# Minibinder substitutions against a GIY-YIG domain protein

A tryptophan, set beside a leucine on a helix rich in glutamates, marks the binding site on this GIY-YIG catalytic domain-containing protein from Burkholderiales. All structures here are computed, and every statement about binding is a prediction from a modelled interface, with nothing measured.

Target sequence: MTSSLPAHAALSPRRALVRQYKDSRPPAGVFALTNQTNGRVYVGGSLNLDGAMNRMRFELKMRSHRNKSLQQDWIAHGAEAFSFAVLDHIKERDDPLFDYAAELDSMLQLWREETPCHGDSGYNGDRP

Starting minibinder, 68 residues: NFGSLFEQIKEIIEKLISIAKKYKLSDKEKEEIRKIVRELMPEVQDVEDAKERKELYGLLLILLKLIA

The predicted pose of the binder on its target:
């Protein structure tokens, strides 16, 4: 396992902040939303993890999230009962034709099988 | 350094699949296999070829379904 990345050490702190907003590829991967009061879990994935988790949190706050059982528990137990966690990231590749969506689909299926999140265990519906 | 990373991971998963098909595993034995799967998942991402990674993800999914 190797994870050493060259740093952008040549960039000043100010320029690094500007680069973060314009040039950074958002992290892609798999996350879990856990209801701490009953242990039920939702496992999801996105090509933009931070955006997906923020949108889900906003939708749940506004009582407009499409997952009815998750929305019901959010209202019943409150936002403070829930926690988000990233389970895995898709490794960035230099290939401009790399199919991040196909990789995500494979990774998401594995995490949904490994993490109890179907039926009574969570919010991902029936086991596929 | 014996065999490619892909071949080494594939051999491990296929042996575990064979064990899971041949024996009725206890809950403890299933959990030991789940731990091995969790350790292999980041290694699969170190396999550079996309078709090889897809094959390994597929084999891992088969294994997890067998020990569900």
């Amino acid at each position: 396992m190797t994870s050493s990345l060259p740093a952008h050490a040549a960039l000043s702190p100010r320029r690094a902040l500007v680069r973060q907003y314009k040039d950074s590829r958002p992290p892609a991967g798999v996350f879990a939303l856990t209801n701490q009061t009953n242990g039920r879990v939702y496992v999801g994935g996105s090509l933009n993890l931070d955006g997906a988790m923020n949108r889900m949190r906003f939708e749940l706050k506004m009582r407009s999230h499409r997952n009815k059982s998750l929305q019901q528990d959010w209202i019943a137990h409150g936002a403070e009962a829930f926690s988000f966690a990233v389970l895995d990231h898709i490794k960035e590749r230099d290939d401009p034709l790399f199919d991040y969506a196909a990789e995500l689909d494979s990774m998401l299926q594995l995490w949904r099988e490994e993490t109890p999140c179907h039926g009574d265990s969570g919010y991902n519906g029936d086991r596929p | 350094n014996f065999g490619s990373l892909f071949e080494q991971i594939k051999e491990i998963i296929e042996k575990l699949i064979s064990i899971a098909k041949k024996y009725k595993l206890s809950d403890k034995e299933k959990e030991e296999i789940r731990k091995i799967v969790r350790e292999l998942m980041p290694e699969v991402q170190d396999v550079e070829d996309a078709k090889e990674r897809k094959e390994l993800y597929g084999l891992l999914l088969i294994l997890l379904k067998l020990i569900a």

The target helix presents Leu110 and Trp111 between Glu103 on one side and Glu113 and Glu114 on the other. A neighbouring stretch from Asp88 to Arg93 offers backbone groups and two basic side chains. The binder covers this surface mainly with helices 2 and 3. Each mutant is made from, and compared with, the working design, meaning the best so far. Substitutions are always in the binder.

## Helix 3 along the acidic helix

In Pro42Lys/Tyr57Arg, the proline being replaced has no steady target contact, while the tyrosine hydrogen-bonds to target Glu103 and rests on Ser106 and Leu110. The mutant is predicted to bind better and becomes the working design. Arg57 keeps the packing on Ser106 and Leu110 and forms a salt bridge with Glu103, while Lys42 only grazes target Leu87 and Asp88. The new charge pair is a plausible reason, though the two substitutions are not tested separately.

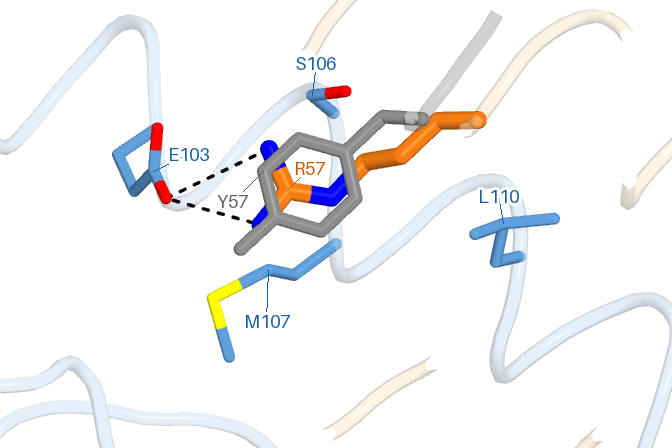
Tyr57Arg beside target Glu103, Ser106 and Leu110, with the old side chain gray, the new one orange and target residues blue. These views use one predicted model apiece and draw its polar contacts as dashes; the text goes by what most predictions agree on, which may be fewer bonds.

Gly3Met/Lys42Ala/Leu61Phe changes a glycine with no target partner, the peripheral lysine, and a leucine lying against target Gln109, Leu110 and Glu113. Predicted affinity decreases sharply. Met3 and Ala42 make no steady contact, and Phe61 touches Leu110 and Glu113. These small differences do not explain the drop.

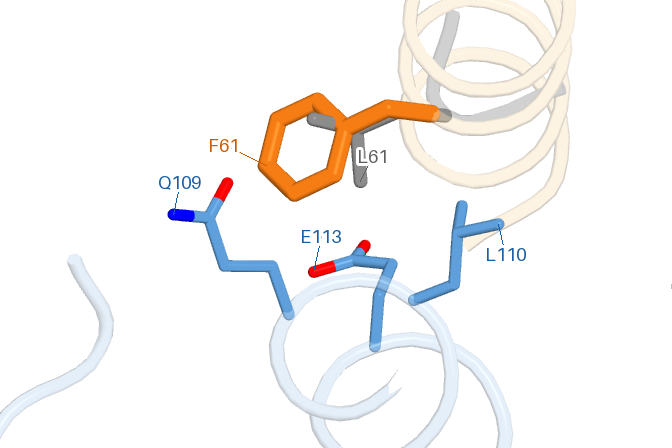
Leu61Phe with target Gln109, Leu110 and Glu113.

Leu61Phe alone replaces that same leucine over Gln109, Leu110 and Glu113. This mutant is more likely to bind, by the model, and is carried forward. Phe61 meets Leu110 and Glu113, and binder Arg38 now reaches target Trp111. The broader ring may seat the helices more favorably. The previous loss therefore seems to involve Gly3Met or Lys42Ala, alone or in combination with the other changes.

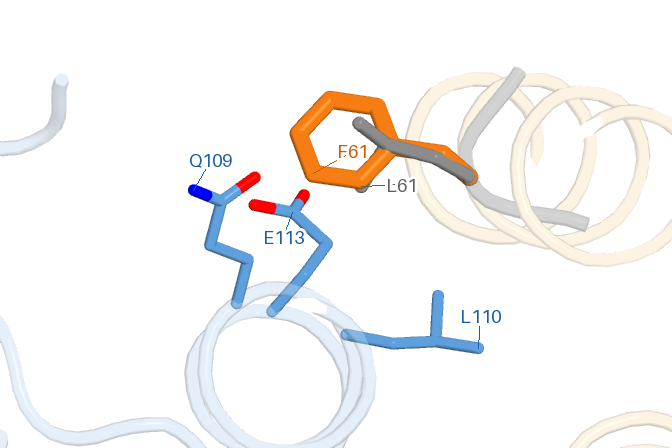
The single substitution Leu61Phe near target Gln109, Leu110 and Glu113.

## The target loop, the hydrophobic patch and their rim

Arg38Lys/Gln45Trp/Arg53Lys alters two arginines that pair with target Glu114 and Glu103, respectively, and a glutamine that hydrogen-bonds to the backbone of target His89 and Lys91. The mutant is predicted to bind far worse, and the model cannot place it reliably. Tryptophan lacks the paired donor and acceptor of an amide, and lysine has less reach than arginine, so any of the three could contribute.

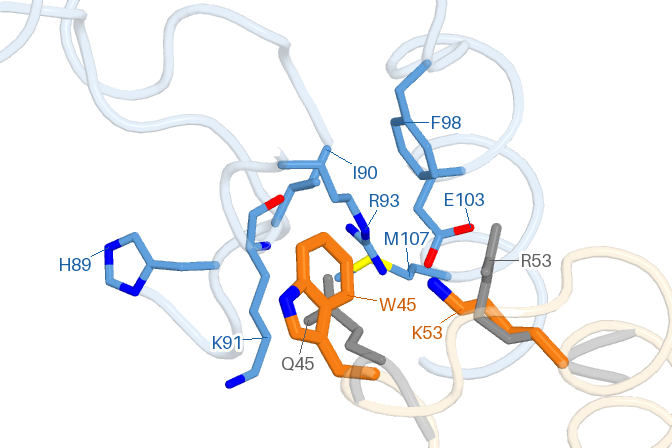
Gln45Trp and Arg53Lys overlaid on the earlier design's pose, near target His89, Lys91, Phe98 and Glu103.

Met41Arg/Arg53Val replaces a methionine that covers target Leu110, Trp111 and Glu114, and the arginine that contacts Phe98 and Glu103. Predicted affinity falls steeply, with no dependable bound arrangement. Putting a charge on the hydrophobic patch and removing a salt bridge are both likely costs.

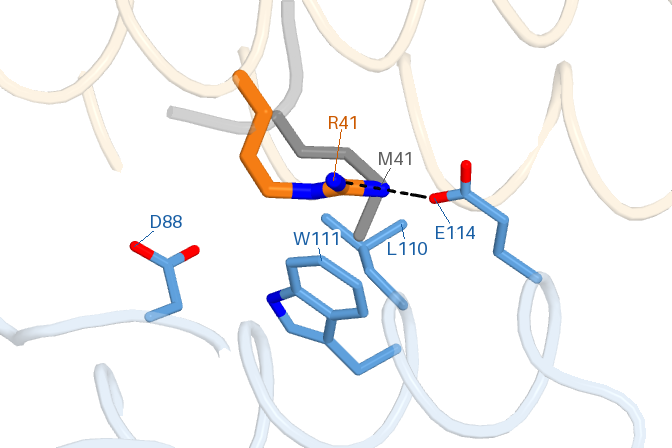
Met41Arg beside target Leu110, Trp111 and Glu114.

Glu39Lys/Lys42Ala/Glu43Pro involves two glutamates without steady target contacts and the lysine that brushes target Leu87, Asp88 and Trp111. Predicted affinity increases, and all three substitutions enter the working design. None of the new residues touches the target steadily, so contacts give no explanation. A less negative helix 2 might suit this acidic site.

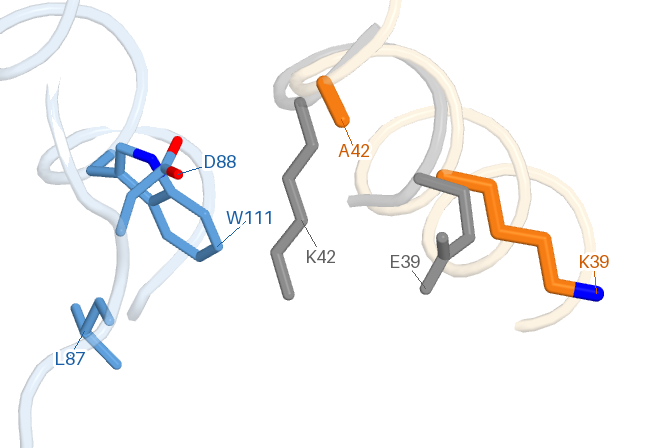
Lys42Ala and Glu39Lys with target Leu87, Asp88 and Trp111.

Arg34His/Met41Trp/Asp46Tyr changes an arginine at the edge of target Glu114, the methionine on the hydrophobic patch, and an aspartate paired with target Lys91. By the model, binding becomes much less likely. His34 hydrogen-bonds to Glu114, Trp41 keeps the methionine's neighbours, and Tyr46 leans on Lys91 without a salt bridge. The lost charge pair or the rigid bulk at position 41 may outweigh the new bond.

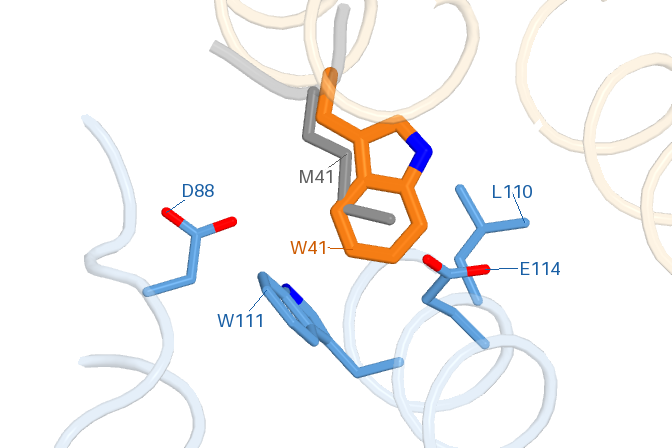
Met41Trp against target Leu110, Trp111 and Glu114.

## Around Glu113 and the edges of the site

In Arg34Tyr/Leu64Arg, the original arginine only skims target Glu114, while the leucine lies across Glu113 and Glu114. The mutant is predicted to bind much worse, and its placement is uncertain. Glutamates have nonpolar stems as well as charged tips, and Leu64 may fit against those stems in a way arginine cannot.

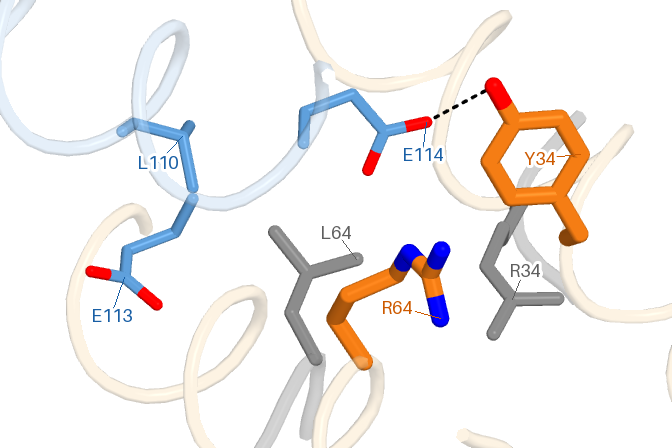
Leu64Arg and Arg34Tyr near target Leu110, Glu113 and Glu114.

Gln45Ser/Phe61Arg exchanges the glutamine bonded to the target backbone and the ring resting on target Glu113. A large decrease in predicted affinity follows. Ser45 hydrogen-bonds to target Asp88 instead. Arg61 bonds to Gln109 and pairs with Glu113, while binder Lys65 loses its hold on that glutamate. Serine is probably too short to replace the backbone bonds, and the new salt bridge seems merely to displace an old one.

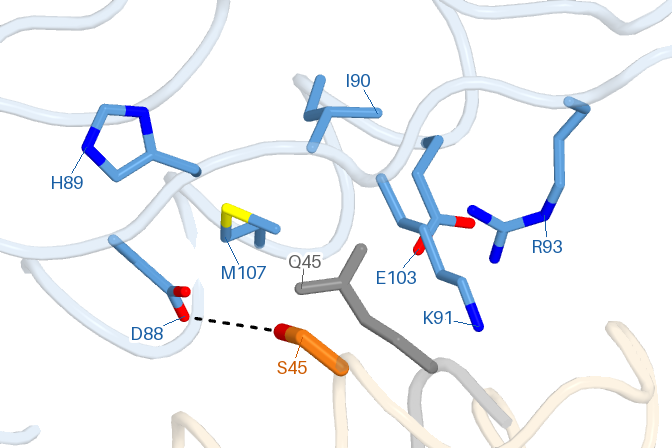
Gln45Ser with target Asp88, His89, Ile90 and Lys91.

Lys65Asn/Ala68Met replaces a lysine that pairs with target Glu113 close to the like-charged Arg127, and an alanine in faint contact with Arg127. The model makes this mutant far less likely to bind. Asn65 hydrogen-bonds to Glu113 and Met68 settles against Arg127. The salt bridge may be worth more than the relief from repulsion.

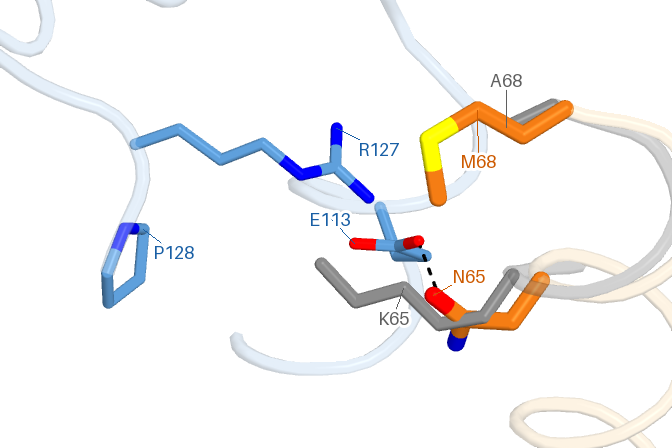
Lys65Asn and Ala68Met beside target Glu113, Arg127 and Pro128.

Val37Ile/Ala42Lys changes two residues that lack steady target contacts. Predicted affinity decreases. Ile37 stays off the target and Lys42 again grazes Leu87 and Asp88, leaving the cause unclear. Both lysine and alanine at position 42 have now accompanied gains and losses, so neither is clearly preferred.

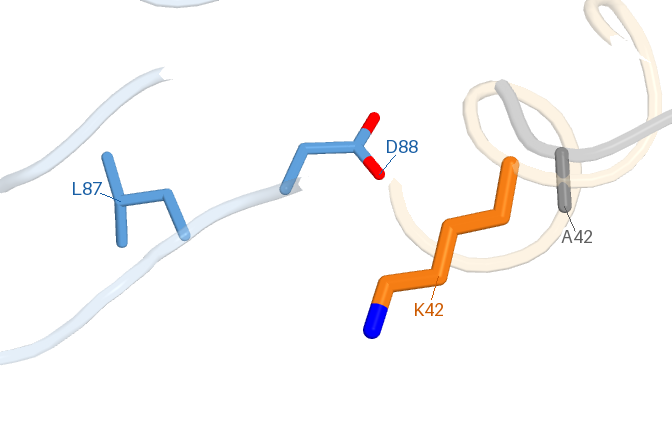
Ala42Lys near target Leu87 and Asp88.

## Across the helix from Glu103 to Glu114

Arg57Ile/Phe61Tyr alters the arginine that pairs with target Glu103 and lies along Ser106, Met107 and Leu110, together with the ring on Glu113. The mutant is predicted to bind far worse. Ile57 retains only Ser106 and Met107, while Tyr61 spreads over Gln109, Leu110 and Glu113. The wider packing apparently does not make up for the missing salt bridge.

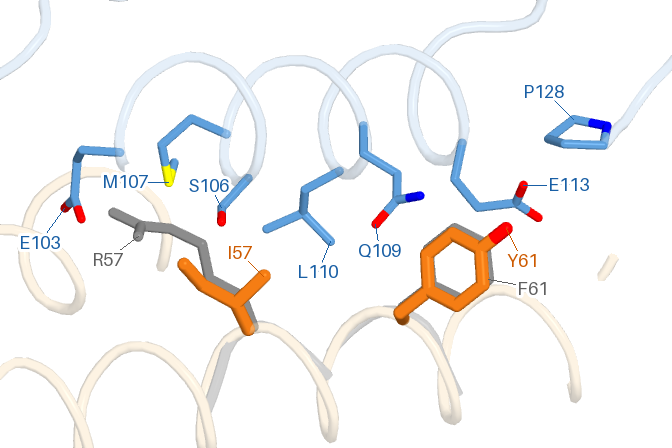
Arg57Ile and Phe61Tyr along target Glu103, Ser106, Leu110 and Glu113.

Arg38Tyr/Met41Leu/Arg57Val replaces arginines paired with target Glu114 and Glu103, plus the methionine over Leu110 and Trp111. Predicted affinity drops greatly, and no trustworthy complex emerges. Losing salt bridges at both ends of the site is a likely cause, although branched leucine may also fit poorly.

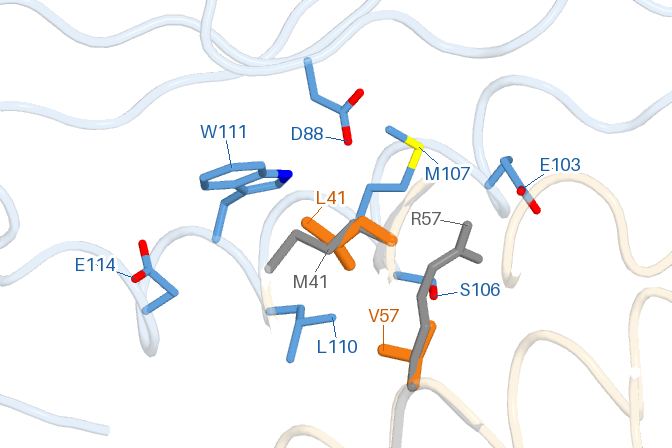
Arg57Val and Met41Leu overlaid on the earlier design's pose, with target Glu103, Leu110 and Trp111.

Leu64Lys/Lys65Asn changes the leucine on target Glu113 and Glu114 and the lysine paired with Glu113. Binding is much less likely, by the model, and the binder's position is unresolved. Shifting the positive charge by one residue probably sacrifices both the nonpolar packing and the salt bridge.

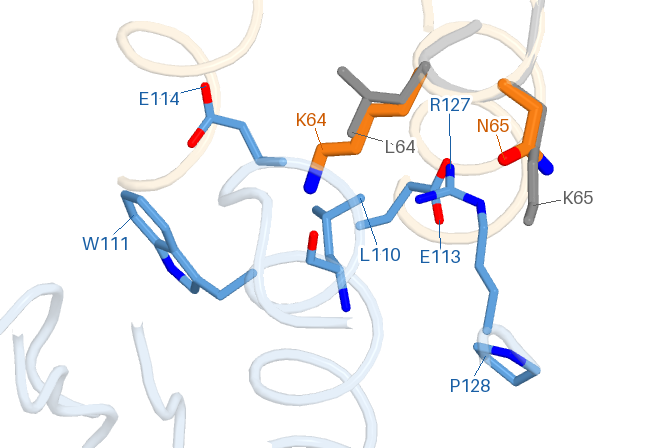
Leu64Lys and Lys65Asn superimposed on the earlier design's pose, near target Glu113, Glu114 and Arg127.

Met41Leu/Arg53Asp/Lys65Asn replaces residues touching the target's hydrophobic patch, Glu103 and Glu113, respectively. The decrease in predicted affinity is large, and new contacts cannot be assigned. Asp53 would put a negative charge near Glu103, plausibly turning attraction into repulsion, while Asn65 gives up another charge pair.

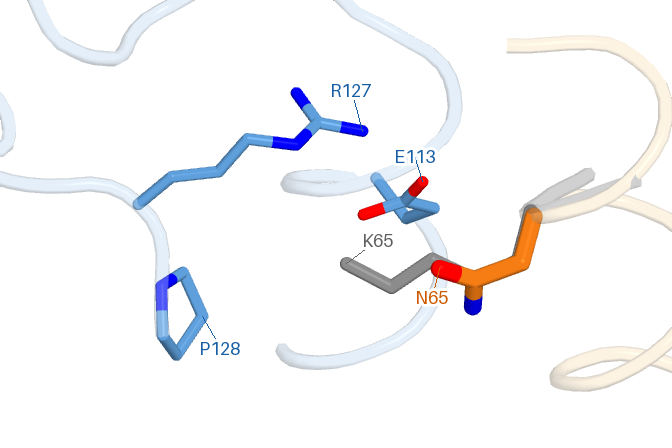
Lys65Asn overlaid on the earlier design's pose, beside target Glu113, Arg127 and Pro128.

Arg34Lys/Arg38Val/Arg57Lys changes three arginines: the first brushes target Glu114, the second pairs with it, and the third pairs with Glu103. This mutant is predicted to bind much worse and has no reliable docking position. Valine cannot form a salt bridge, and lysine may not reproduce the geometry of Arg57 despite sharing its charge.

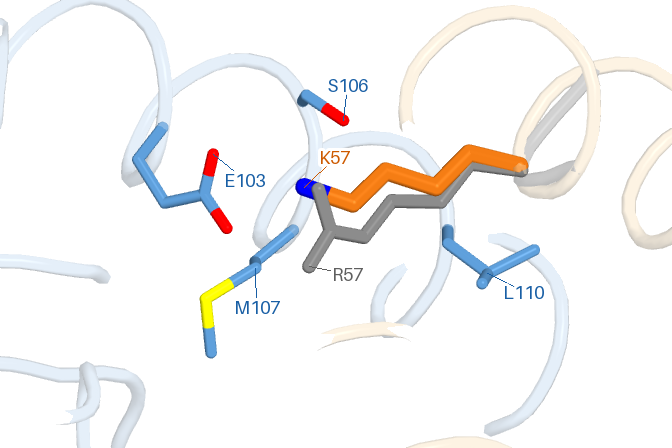
Arg57Lys superimposed on the earlier design's pose, with target Glu103, Ser106, Met107 and Leu110.

## The whole interface

The best design is the working design reached with Glu39Lys/Lys42Ala/Glu43Pro. Relative to the start it carries Glu39Lys/Pro42Ala/Glu43Pro/Tyr57Arg/Leu61Phe and is predicted to bind far better.

Final sequence: NFGSLFEQIKEIIEKLISIAKKYKLSDKEKEEIRKIVRKLMAPVQDVEDAKERKELRGLLFILLKLIA

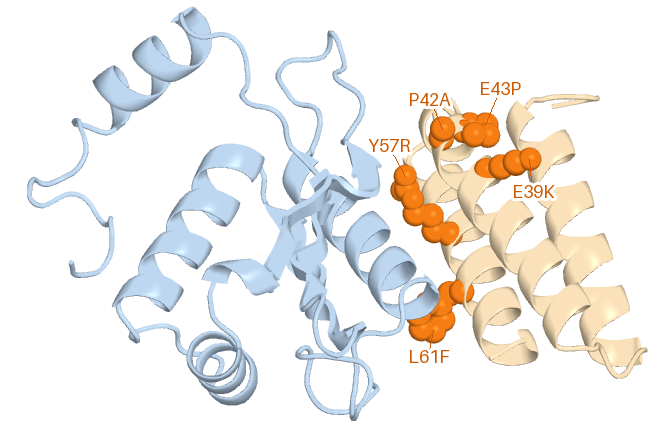
The final complex, with the target pale blue, the binder pale orange and side chains that differ from the start as orange spheres.

The predictions favor a nonpolar centre surrounded by complementary charges. Binder Met41 and Leu60 cover target Leu110, with the flexible methionine also reaching Trp111. Phe61 and Leu64 add nonpolar packing around target Glu113. Long basic side chains meet the target's glutamates: Arg53 and Arg57 at Glu103, Arg38 at Glu114, and Lys65 at Glu113. Nearby, the amide of binder Gln45 holds the target backbone at His89 and Lys91, and binder Asp46 pairs with Lys91.

Only Leu61Phe is tested alone, so the other preferences are inferred from combinations. On that evidence, the predictions favor keeping the salt bridges, with arginine rather than lysine at positions 38, 53 and 57. They disfavor replacing Met41 or Gln45, and adding positive charge at positions 61 or 64 simply because a glutamate lies close by.